Q: What surface of the target, a DUF6508 domain-containing protein from Pseudomonas, does this antibody Fv cover?

Target sequence: MGFLKRVKGLFAKPEVAAQAWPGPAEIDELLAYLPLLYPGGGAIRTSEVHGDNPWPVYVPVVTDFFAVLARDCWQDLGYSIEAGHVVRDDPARLDHADLAQLRSQLTYCCRGERFCDGHWRAMIEQGHVLRILQRLEQLR

Starting Fv: VH: QVQLVQSGAEVKKPGSSVKVSCKASGYSFFKFDISWVRQAPGQGLEWIGGLDTLEGGTNYNAKFQGRVTITVDKSTTTAYMELSSLRSEDTAVYFCARGRFHGGHFLMYVWGQGTTVTVSS VL: DIQMTQSPSSLSASVGDRVTITCKASQSISSYLAWYQQKPGKAPKFLIYAASTRFSGVPDRFSGSGSGTDFTLTISSLQPEDFATYFCQQTFDLPFTFGQGTKLEIK

Backbone model:
């Protein structure tokens, strides 16, 4: 608990009167990663170990995917880590998710790596990203 | 290779502003924070502030209240620190450093080469 | 702000010596303490976090200990490349603050 509380208190979130939303082009750009991350329906290998660096390094397609998610239209400044855990642990909740809920879950997937090494790997390899993208595809 | 490359040395007059850039490459930029730290000649290290590269949130040392702005250009993975109303005591080497949490501890283990800012009358 | 006070401010030692540097916080910081090495004209090099955990690639001769307010960095057998200035840093609360440094010189 102290870890999460400390992190939440380090940086003040920016004040934003209006937040950008993903349009059709941004949604299409993100969905292009569905076959790249899940060729044949199974997740790719997400990371490798390089040389003297003791930490795993993510492969380019994973880094590129989360760089797309870093754009302002995909970042939900009001997201809840706790709500993210709830949906991760009960993915049937995604069956009726709207764009706002999917955006919050994508923010959860994106930010978790800042606090836990391997969060991106877990979100991709356990199928949470897959299920979010499939629901996003249904909403198009 | 993991790098933080900073802009070149600056000579400034009191009352003016300086904007130092920090170009990041060779790593997953958005999974890390950027901090700015300065070191006056013969002195210790002083944390100026930090930036969440993903959400854009900042925190500034109150000592620099109202004079510092830290920003990011996400498309070029470049962080900036602008310090205004410069005084002679702002003469220092300014470093950017990549930071992150690991097990609840904030680690600053990749540093830029430093940018010397000299403020003289 | 949490103040970090290092001692000594400087010391002279010979290759092979055991060296101890101390860092005291003005309030408890649990184990949220890091150690850095800095050589002239260079950026600080990260050595230790969580008071006692060596960062990757840091030689075994460097060790850290302590919690609460009193911390130490020990170099068990000083090598020629260890002559530098050493800083502690607390990461318990913002602003993160550094000790004033300890300059380690060759005797």
């Amino acid at each position: 608990m102290g870890f999460l509380k400390r992190v939440k208190g380090l940086f003040a979130k920016p004040e934003v009167a209006a937040q950008a939303w993903p349009g059709p082009a941004e949604i299409d750009e993100l969905l292009a990663y569905l076959p790249l991350l899940y060729p044949g329906g199974g997740a790719i290998r997400t990371s490798e170990v390089h040389g003297d660096n003791p930490w795993p390094v993510y492969v380019p397609v994973v880094t590129d995917f989360f760089a797309v998610l870093a754009r302002d239209c995909w970042q939900d400044l009001g997201y809840s880590i706790e709500a993210g855990h709830v949906v991760r642990d009960d993915p049937a909740r995604l069956d009726h998710a709207d764009l706002a809920q999917l955006r919050s879950q994508l923010t959860y997937c994106c930010r978790g790596e800042r606090f836990c090494d391997g969060h991106w790997r877990a979100m991709i390899e356990q199928g949470h990203v897959l299920r979010i993208l499939q629901r996003l595809e249904q909403l198009r | 290779q993991v790098q933080l490359v900073q802009s070149g040395a600056e000579v400034k007059k009191p009352g003016s502003s300086v904007k130092v850039s920090c170009k990041a490459s060779g790593y997953s930029f958005f999974k890390f924070d950027i901090s700015w730290v300065r070191q006056a000649p013969g002195q210790g290290l002083e944390w100026i502030g930090g930036l969440d590269t993903l959400e854009g949130g900042t925190n500034y040392n109150a000592k620099f209240q109202g004079r510092v702005t830290i920003t990011v250009d996400k498309s070029t993975t470049t962080a900036y620190m602008e310090l205004s109303s410069l005084r002679s005591e702002d003469t220092a080497v300014y470093f950017c450093a990549r930071g992150r949490f690991h097990g609840g501890h904030f680690l600053m283990y990749v540093w830029g080469q430093g940018t010397t800012v000299t403020v003289s009358s | 702000d949490i103040q970090m006070t290092q001692s000594p401010s400087s010391l002279s030692a010979s290759v092979g010596d055991r060296v101890t540097i101390t860092c005291k916080a003005s309030q408890s910081i649990s184990s949220y303490l890091a150690w850095y090495q800095q050589k002239p004209g260079k950026a600080p090099k990260f050595l230790i976090y969580a008071a006692s955990t060596r960062f990757s690639g840091v030689p075994d001769r460097f060790s850290g200990s302590g919690s609460g307010t009193d911390f130490t960095l020990t170099i068990s057998s000083l090598q020629p490349e260890d002559f530098a200035t050493y800083f502690c840093q607390q990461t318990f609360d913002l602003p993160f603050t550094f000790g004033q440094g300890t300059k380690l010189e060759i005797k």

A: It covers the hydrophobic N-terminal helix and the loop after it, a loop around Trp55, and a helical surface bearing Arg111, Glu113 and Arg114. Antibody residues are marked HC or LC for heavy or light chain and numbered sequentially along each; unmarked residues are the target's. All structures and effects described here come from computation, not from laboratory measurement.

Q: What does leucine in place of HC Gly104, in CDR-H3, do?

A: It is predicted to be neutral. Leucine keeps the backbone hydrogen bond to Arg6 and reaches Phe3, but hydrogen bonds from HC Ser28 to Thr63 and from HC Asn59 to Leu10 disappear. Gains and losses may cancel, and the starting Fv remains the current lead.

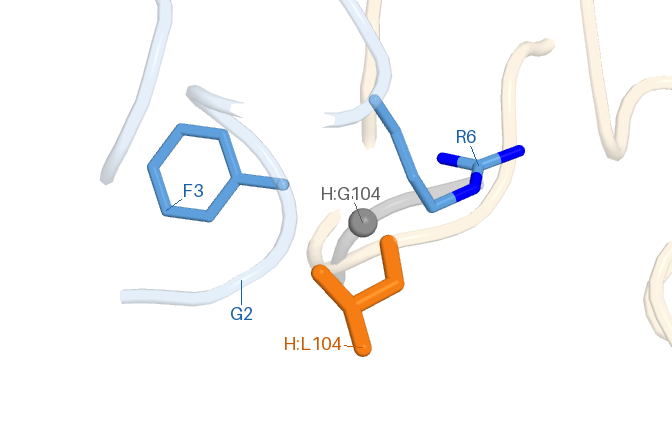
Leucine (orange) in place of HC Gly104 (gray), with target Gly2, Phe3 and Arg6 in blue. Here and below, any dashes link polar atoms that lie close in one sampled model; the discussion ignores those that don't recur across predictions.

Q: And tryptophan in place of HC Gly104?

A: That swap is predicted to impair binding and is dropped. The ring touches Gly2 and Phe3, and the bond to Arg6 survives. HC Ser28 loses its hydrogen bond here too, so that cannot explain the difference from leucine. Tryptophan may simply be too bulky.

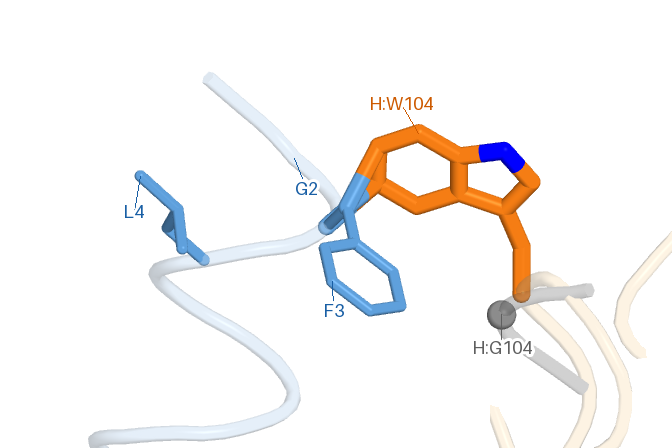
Tryptophan in place of HC Gly104, with target Gly2, Phe3 and Leu4.

Q: What about glutamate in place of HC Asp52, in CDR-H2?

A: It is predicted to improve binding greatly, and this mutant becomes the current lead. Aspartate forms salt bridges with Arg111 and Arg114, whereas the longer glutamate only rests against Arg114. Meanwhile CDR-H1 gives up backbone hydrogen bonds to Arg114, and HC Lys31 gains contact with Trp55 and Tyr58. The loops may settle more comfortably, but the contacts do not readily explain so large a gain.

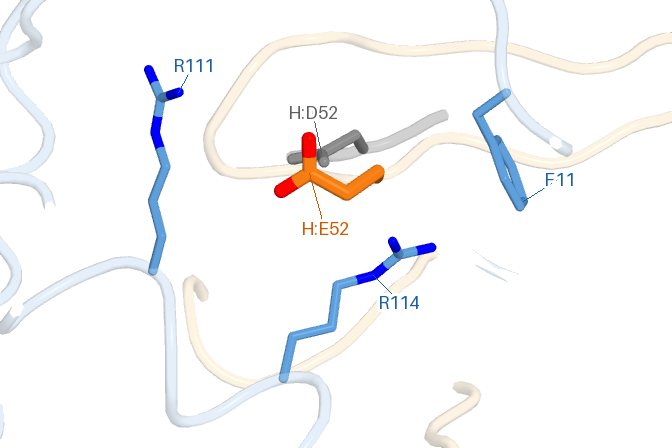
Glutamate in place of HC Asp52, with target Phe11, Arg111 and Arg114.

Q: How does arginine in place of HC Phe32, in CDR-H1, fare?

A: It is predicted to be severely damaging, so phenylalanine stays. The ring lies against Trp55, while arginine only grazes Glu113. Nearby, HC Ser28 loses its bond to Thr63 and its contact with Trp120, and HC Phe30 leaves Ala70, suggesting that the ring also supports the loop's shape.

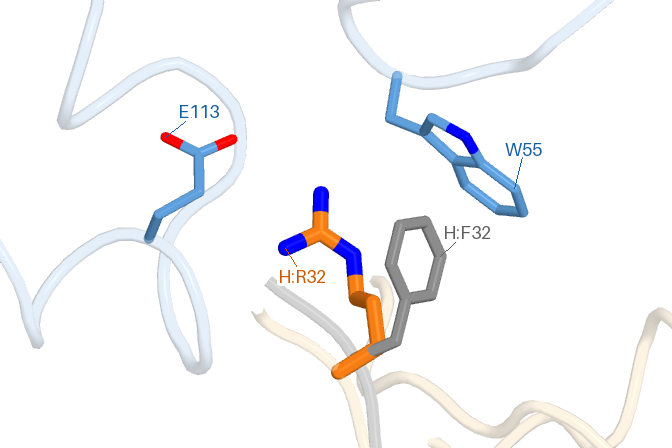
Arginine in place of HC Phe32, with target Trp55 and Glu113.

Q: What happens with valine in place of HC Gly50, in CDR-H2?

A: The swap is predicted to be tolerated, without displacing the current lead. Glycine hardly reaches Phe11, and valine sits against it. However, HC Asn59 loses its own contact with that ring, so the packing may just be redistributed.

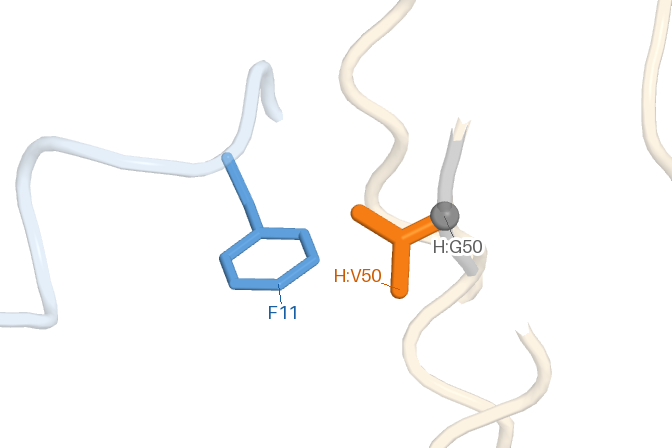
Valine in place of HC Gly50, with target Phe11.

Q: And leucine in place of HC Gly57, in the same loop?

A: This one is predicted to be deleterious and is set aside. Glycine skims the target loop from Phe11 to Pro14. Leucine presses on Phe11 and Lys13, and HC Glu55 loses a salt bridge to Lys13. A large side chain probably crowds this close approach.

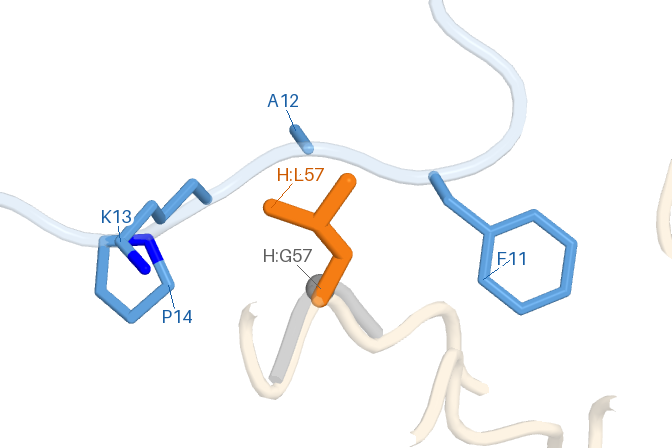
Leucine in place of HC Gly57, with target Phe11, Ala12, Lys13 and Pro14.

Q: What comes of aspartate in place of HC Tyr109, in CDR-H3?

A: It is predicted to be advantageous, and it joins HC Glu52 in the current lead. Tyrosine's hydrogen bond to Asn53 goes, but aspartate still touches Trp55, which now meets LC Phe55 as well. The smaller residue may let the light chain close in on that tryptophan.

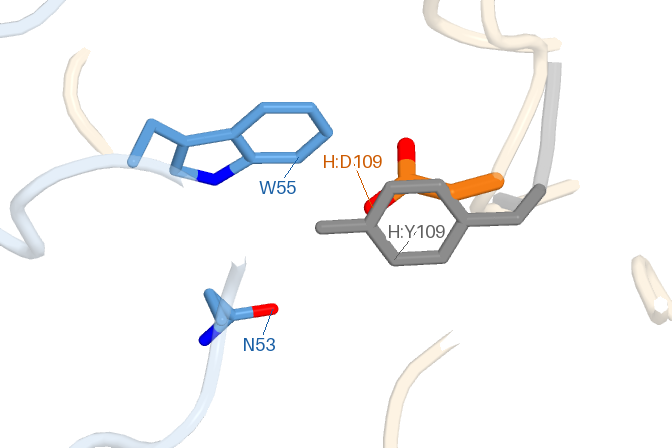
Aspartate in place of HC Tyr109, with target Asn53 and Trp55.

Q: How about methionine in place of HC Gly50?

A: Methionine is predicted to be neutral, so glycine stays. Like valine, it makes fuller contact with Phe11, and here nothing else shifts. Filling this space seems to add little.

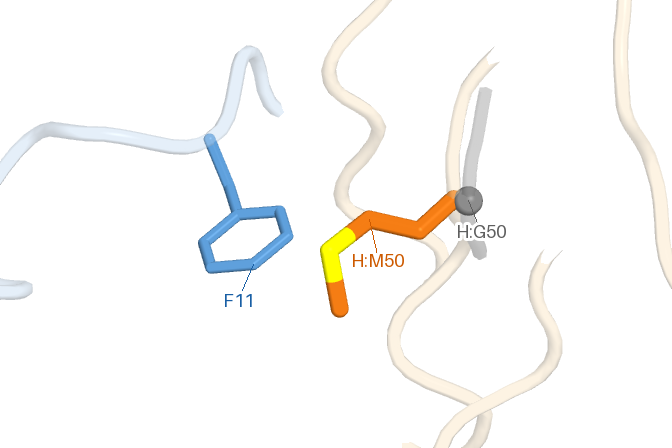
Methionine in place of HC Gly50, with target Phe11.

Q: What does lysine in place of HC Arg100, in CDR-H3, do?

A: Predicted to be beneficial, it is carried into the current lead. Lysine keeps the salt bridge to Asp117 and the contact with Trp55, but lacks arginine's hydrogen bond to the Glu113 backbone. LC Tyr32 moves from Arg6 to Phe3, and HC Gly104 loses its bond to Arg6. A smaller charged group may fit better, though the contacts leave the reason unclear.

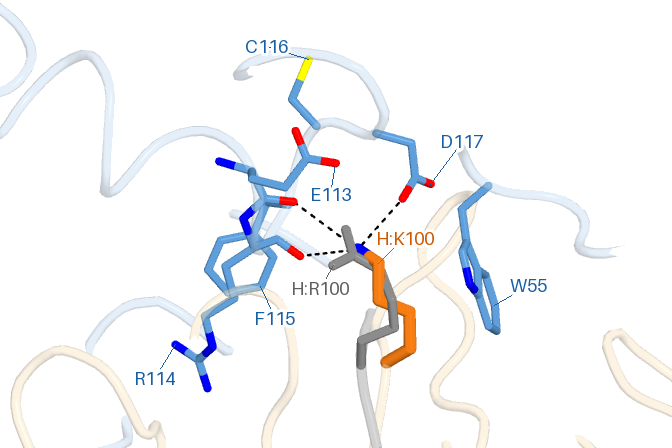
Lysine in place of HC Arg100, with target Trp55 and Glu113 through Asp117.

Q: And aspartate in place of HC Glu55, in CDR-H2?

A: Binding is predicted to be about the same, and the swap is not kept. Both acids pair with Arg111. Aspartate adds a salt bridge to Lys13, and HC Glu52 gains one to Arg114, while HC Phe101 loses Phe115 and LC Tyr32 loses Phe3. Lost packing may offset the extra charge pairing.

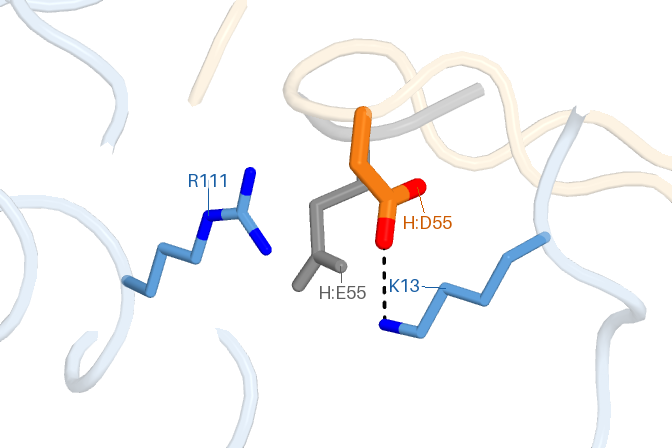
Aspartate in place of HC Glu55, with target Lys13 and Arg111.

Q: What about tyrosine in place of LC Phe92, in CDR-L3?

A: It is predicted to be neutral, and the current lead stands. Either residue bonds to Arg6 through its own backbone, which is probably why an added hydroxyl matters little.

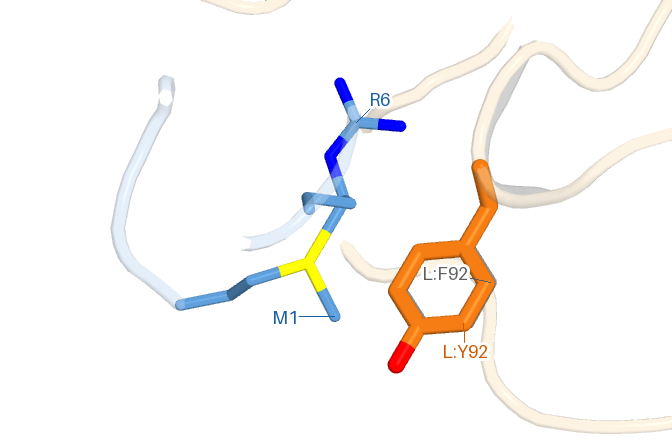
Tyrosine in place of LC Phe92, with target Met1 and Arg6.

Q: How does threonine in place of HC Ser28, in CDR-H1, turn out?

A: It is predicted to impair binding sharply, so serine stays. Serine hydrogen-bonds to Thr63 and nestles against it and Trp120; threonine retains only Trp120. HC Lys31 also comes away from Trp55, Tyr58 and Trp120. Since the neutral HC Leu104 mutant lacks the Thr63 bond too, the likelier cause is that the extra methyl group displaces the loop.

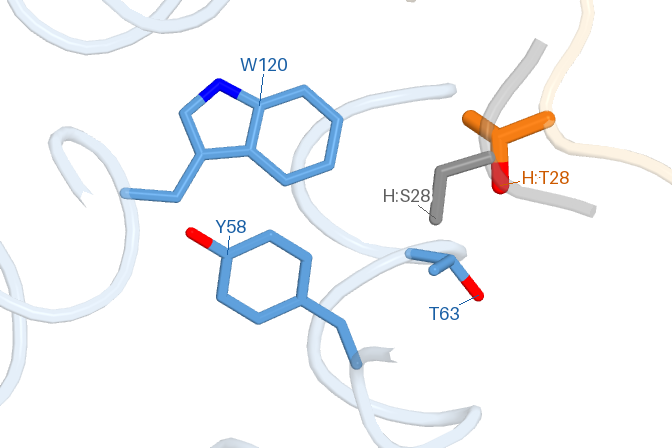
Threonine in place of HC Ser28, with target Tyr58, Thr63 and Trp120.

Q: What happens with tryptophan in place of LC Tyr32, in CDR-L1?

A: The larger ring is predicted to be tolerated but is not adopted. It spans Phe3 and Arg6, where tyrosine touches only Phe3, yet the added reach brings no computed advantage.

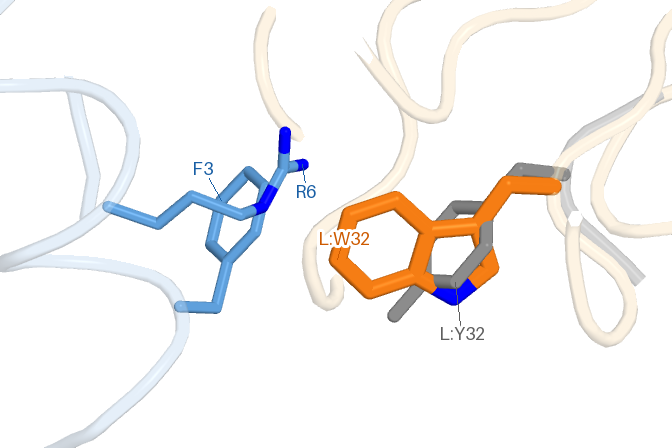
Tryptophan in place of LC Tyr32, with target Phe3 and Arg6.

Q: And tyrosine in place of HC Phe101, in CDR-H3?

A: That swap is predicted to be neutral, leaving the current lead as it is. Both rings lie among Phe3, Val7, Arg114 and Phe115, although LC Tyr32 loses touch with Phe3 in the mutant. The shared ring appears to do the work.

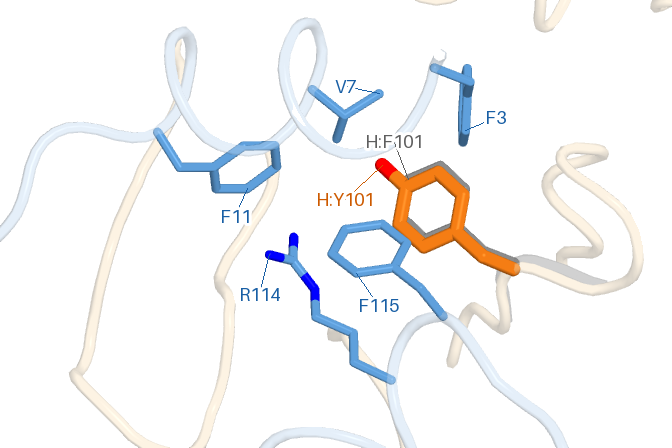
Tyrosine in place of HC Phe101, with target Phe3, Val7, Phe11, Arg114 and Phe115.

Q: Which mutant ranks highest overall?

A: The one with glutamate in place of HC Asp52, lysine in place of HC Arg100 and aspartate in place of HC Tyr109. Together these swaps are predicted to improve binding greatly over the start, and the interface is modelled with confidence.

Its sequence: VH: QVQLVQSGAEVKKPGSSVKVSCKASGYSFFKFDISWVRQAPGQGLEWIGGLETLEGGTNYNAKFQGRVTITVDKSTTTAYMELSSLRSEDTAVYFCARGKFHGGHFLMDVWGQGTTVTVSS VL: DIQMTQSPSSLSASVGDRVTITCKASQSISSYLAWYQQKPGKAPKFLIYAASTRFSGVPDRFSGSGSGTDFTLTISSLQPEDFATYFCQQTFDLPFTFGQGTKLEIK

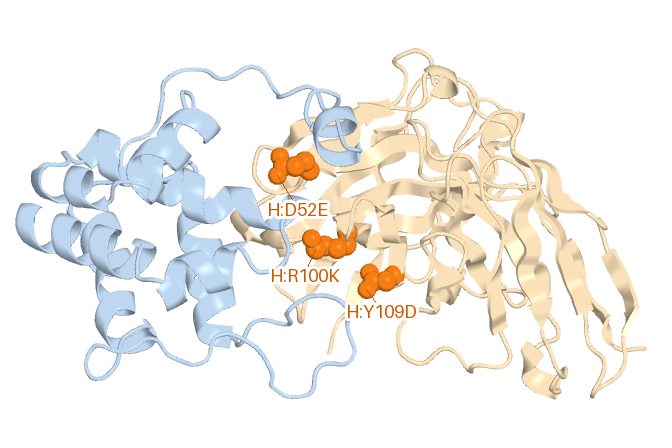
The whole complex, with the target pale blue, the Fv pale orange and the side chains of HC Glu52, HC Lys100 and HC Asp109 as orange spheres.

Q: What does this target want from a binder?

A: The predictions favor matched charges around well-packed hydrophobic groups. Acids face the arginines, with HC Asp33 pairing with Arg114 and HC Glu55 with Arg111, while glutamate is much preferred to aspartate at HC 52. Lysines face the acids: HC Lys31 meets Glu113, HC Lys100 meets Asp117, and the framework's HC Lys74 meets Asp72.

They also favor enclosing Trp55 with HC Lys31, HC Phe32, CDR-H3 and LC Phe55, with aspartate preferred to tyrosine at HC 109. An aromatic ring at HC 101 covers Phe3 and Val7, and LC Leu94 covers Leu10 and Phe11.

The swaps to avoid most are those that appear to unsettle CDR-H1, namely threonine at HC 28 and arginine at HC 32, followed by leucine at HC 57 and tryptophan at HC 104. Larger side chains at HC 50 or LC 32 are accommodated, but more contact alone does not improve predicted binding.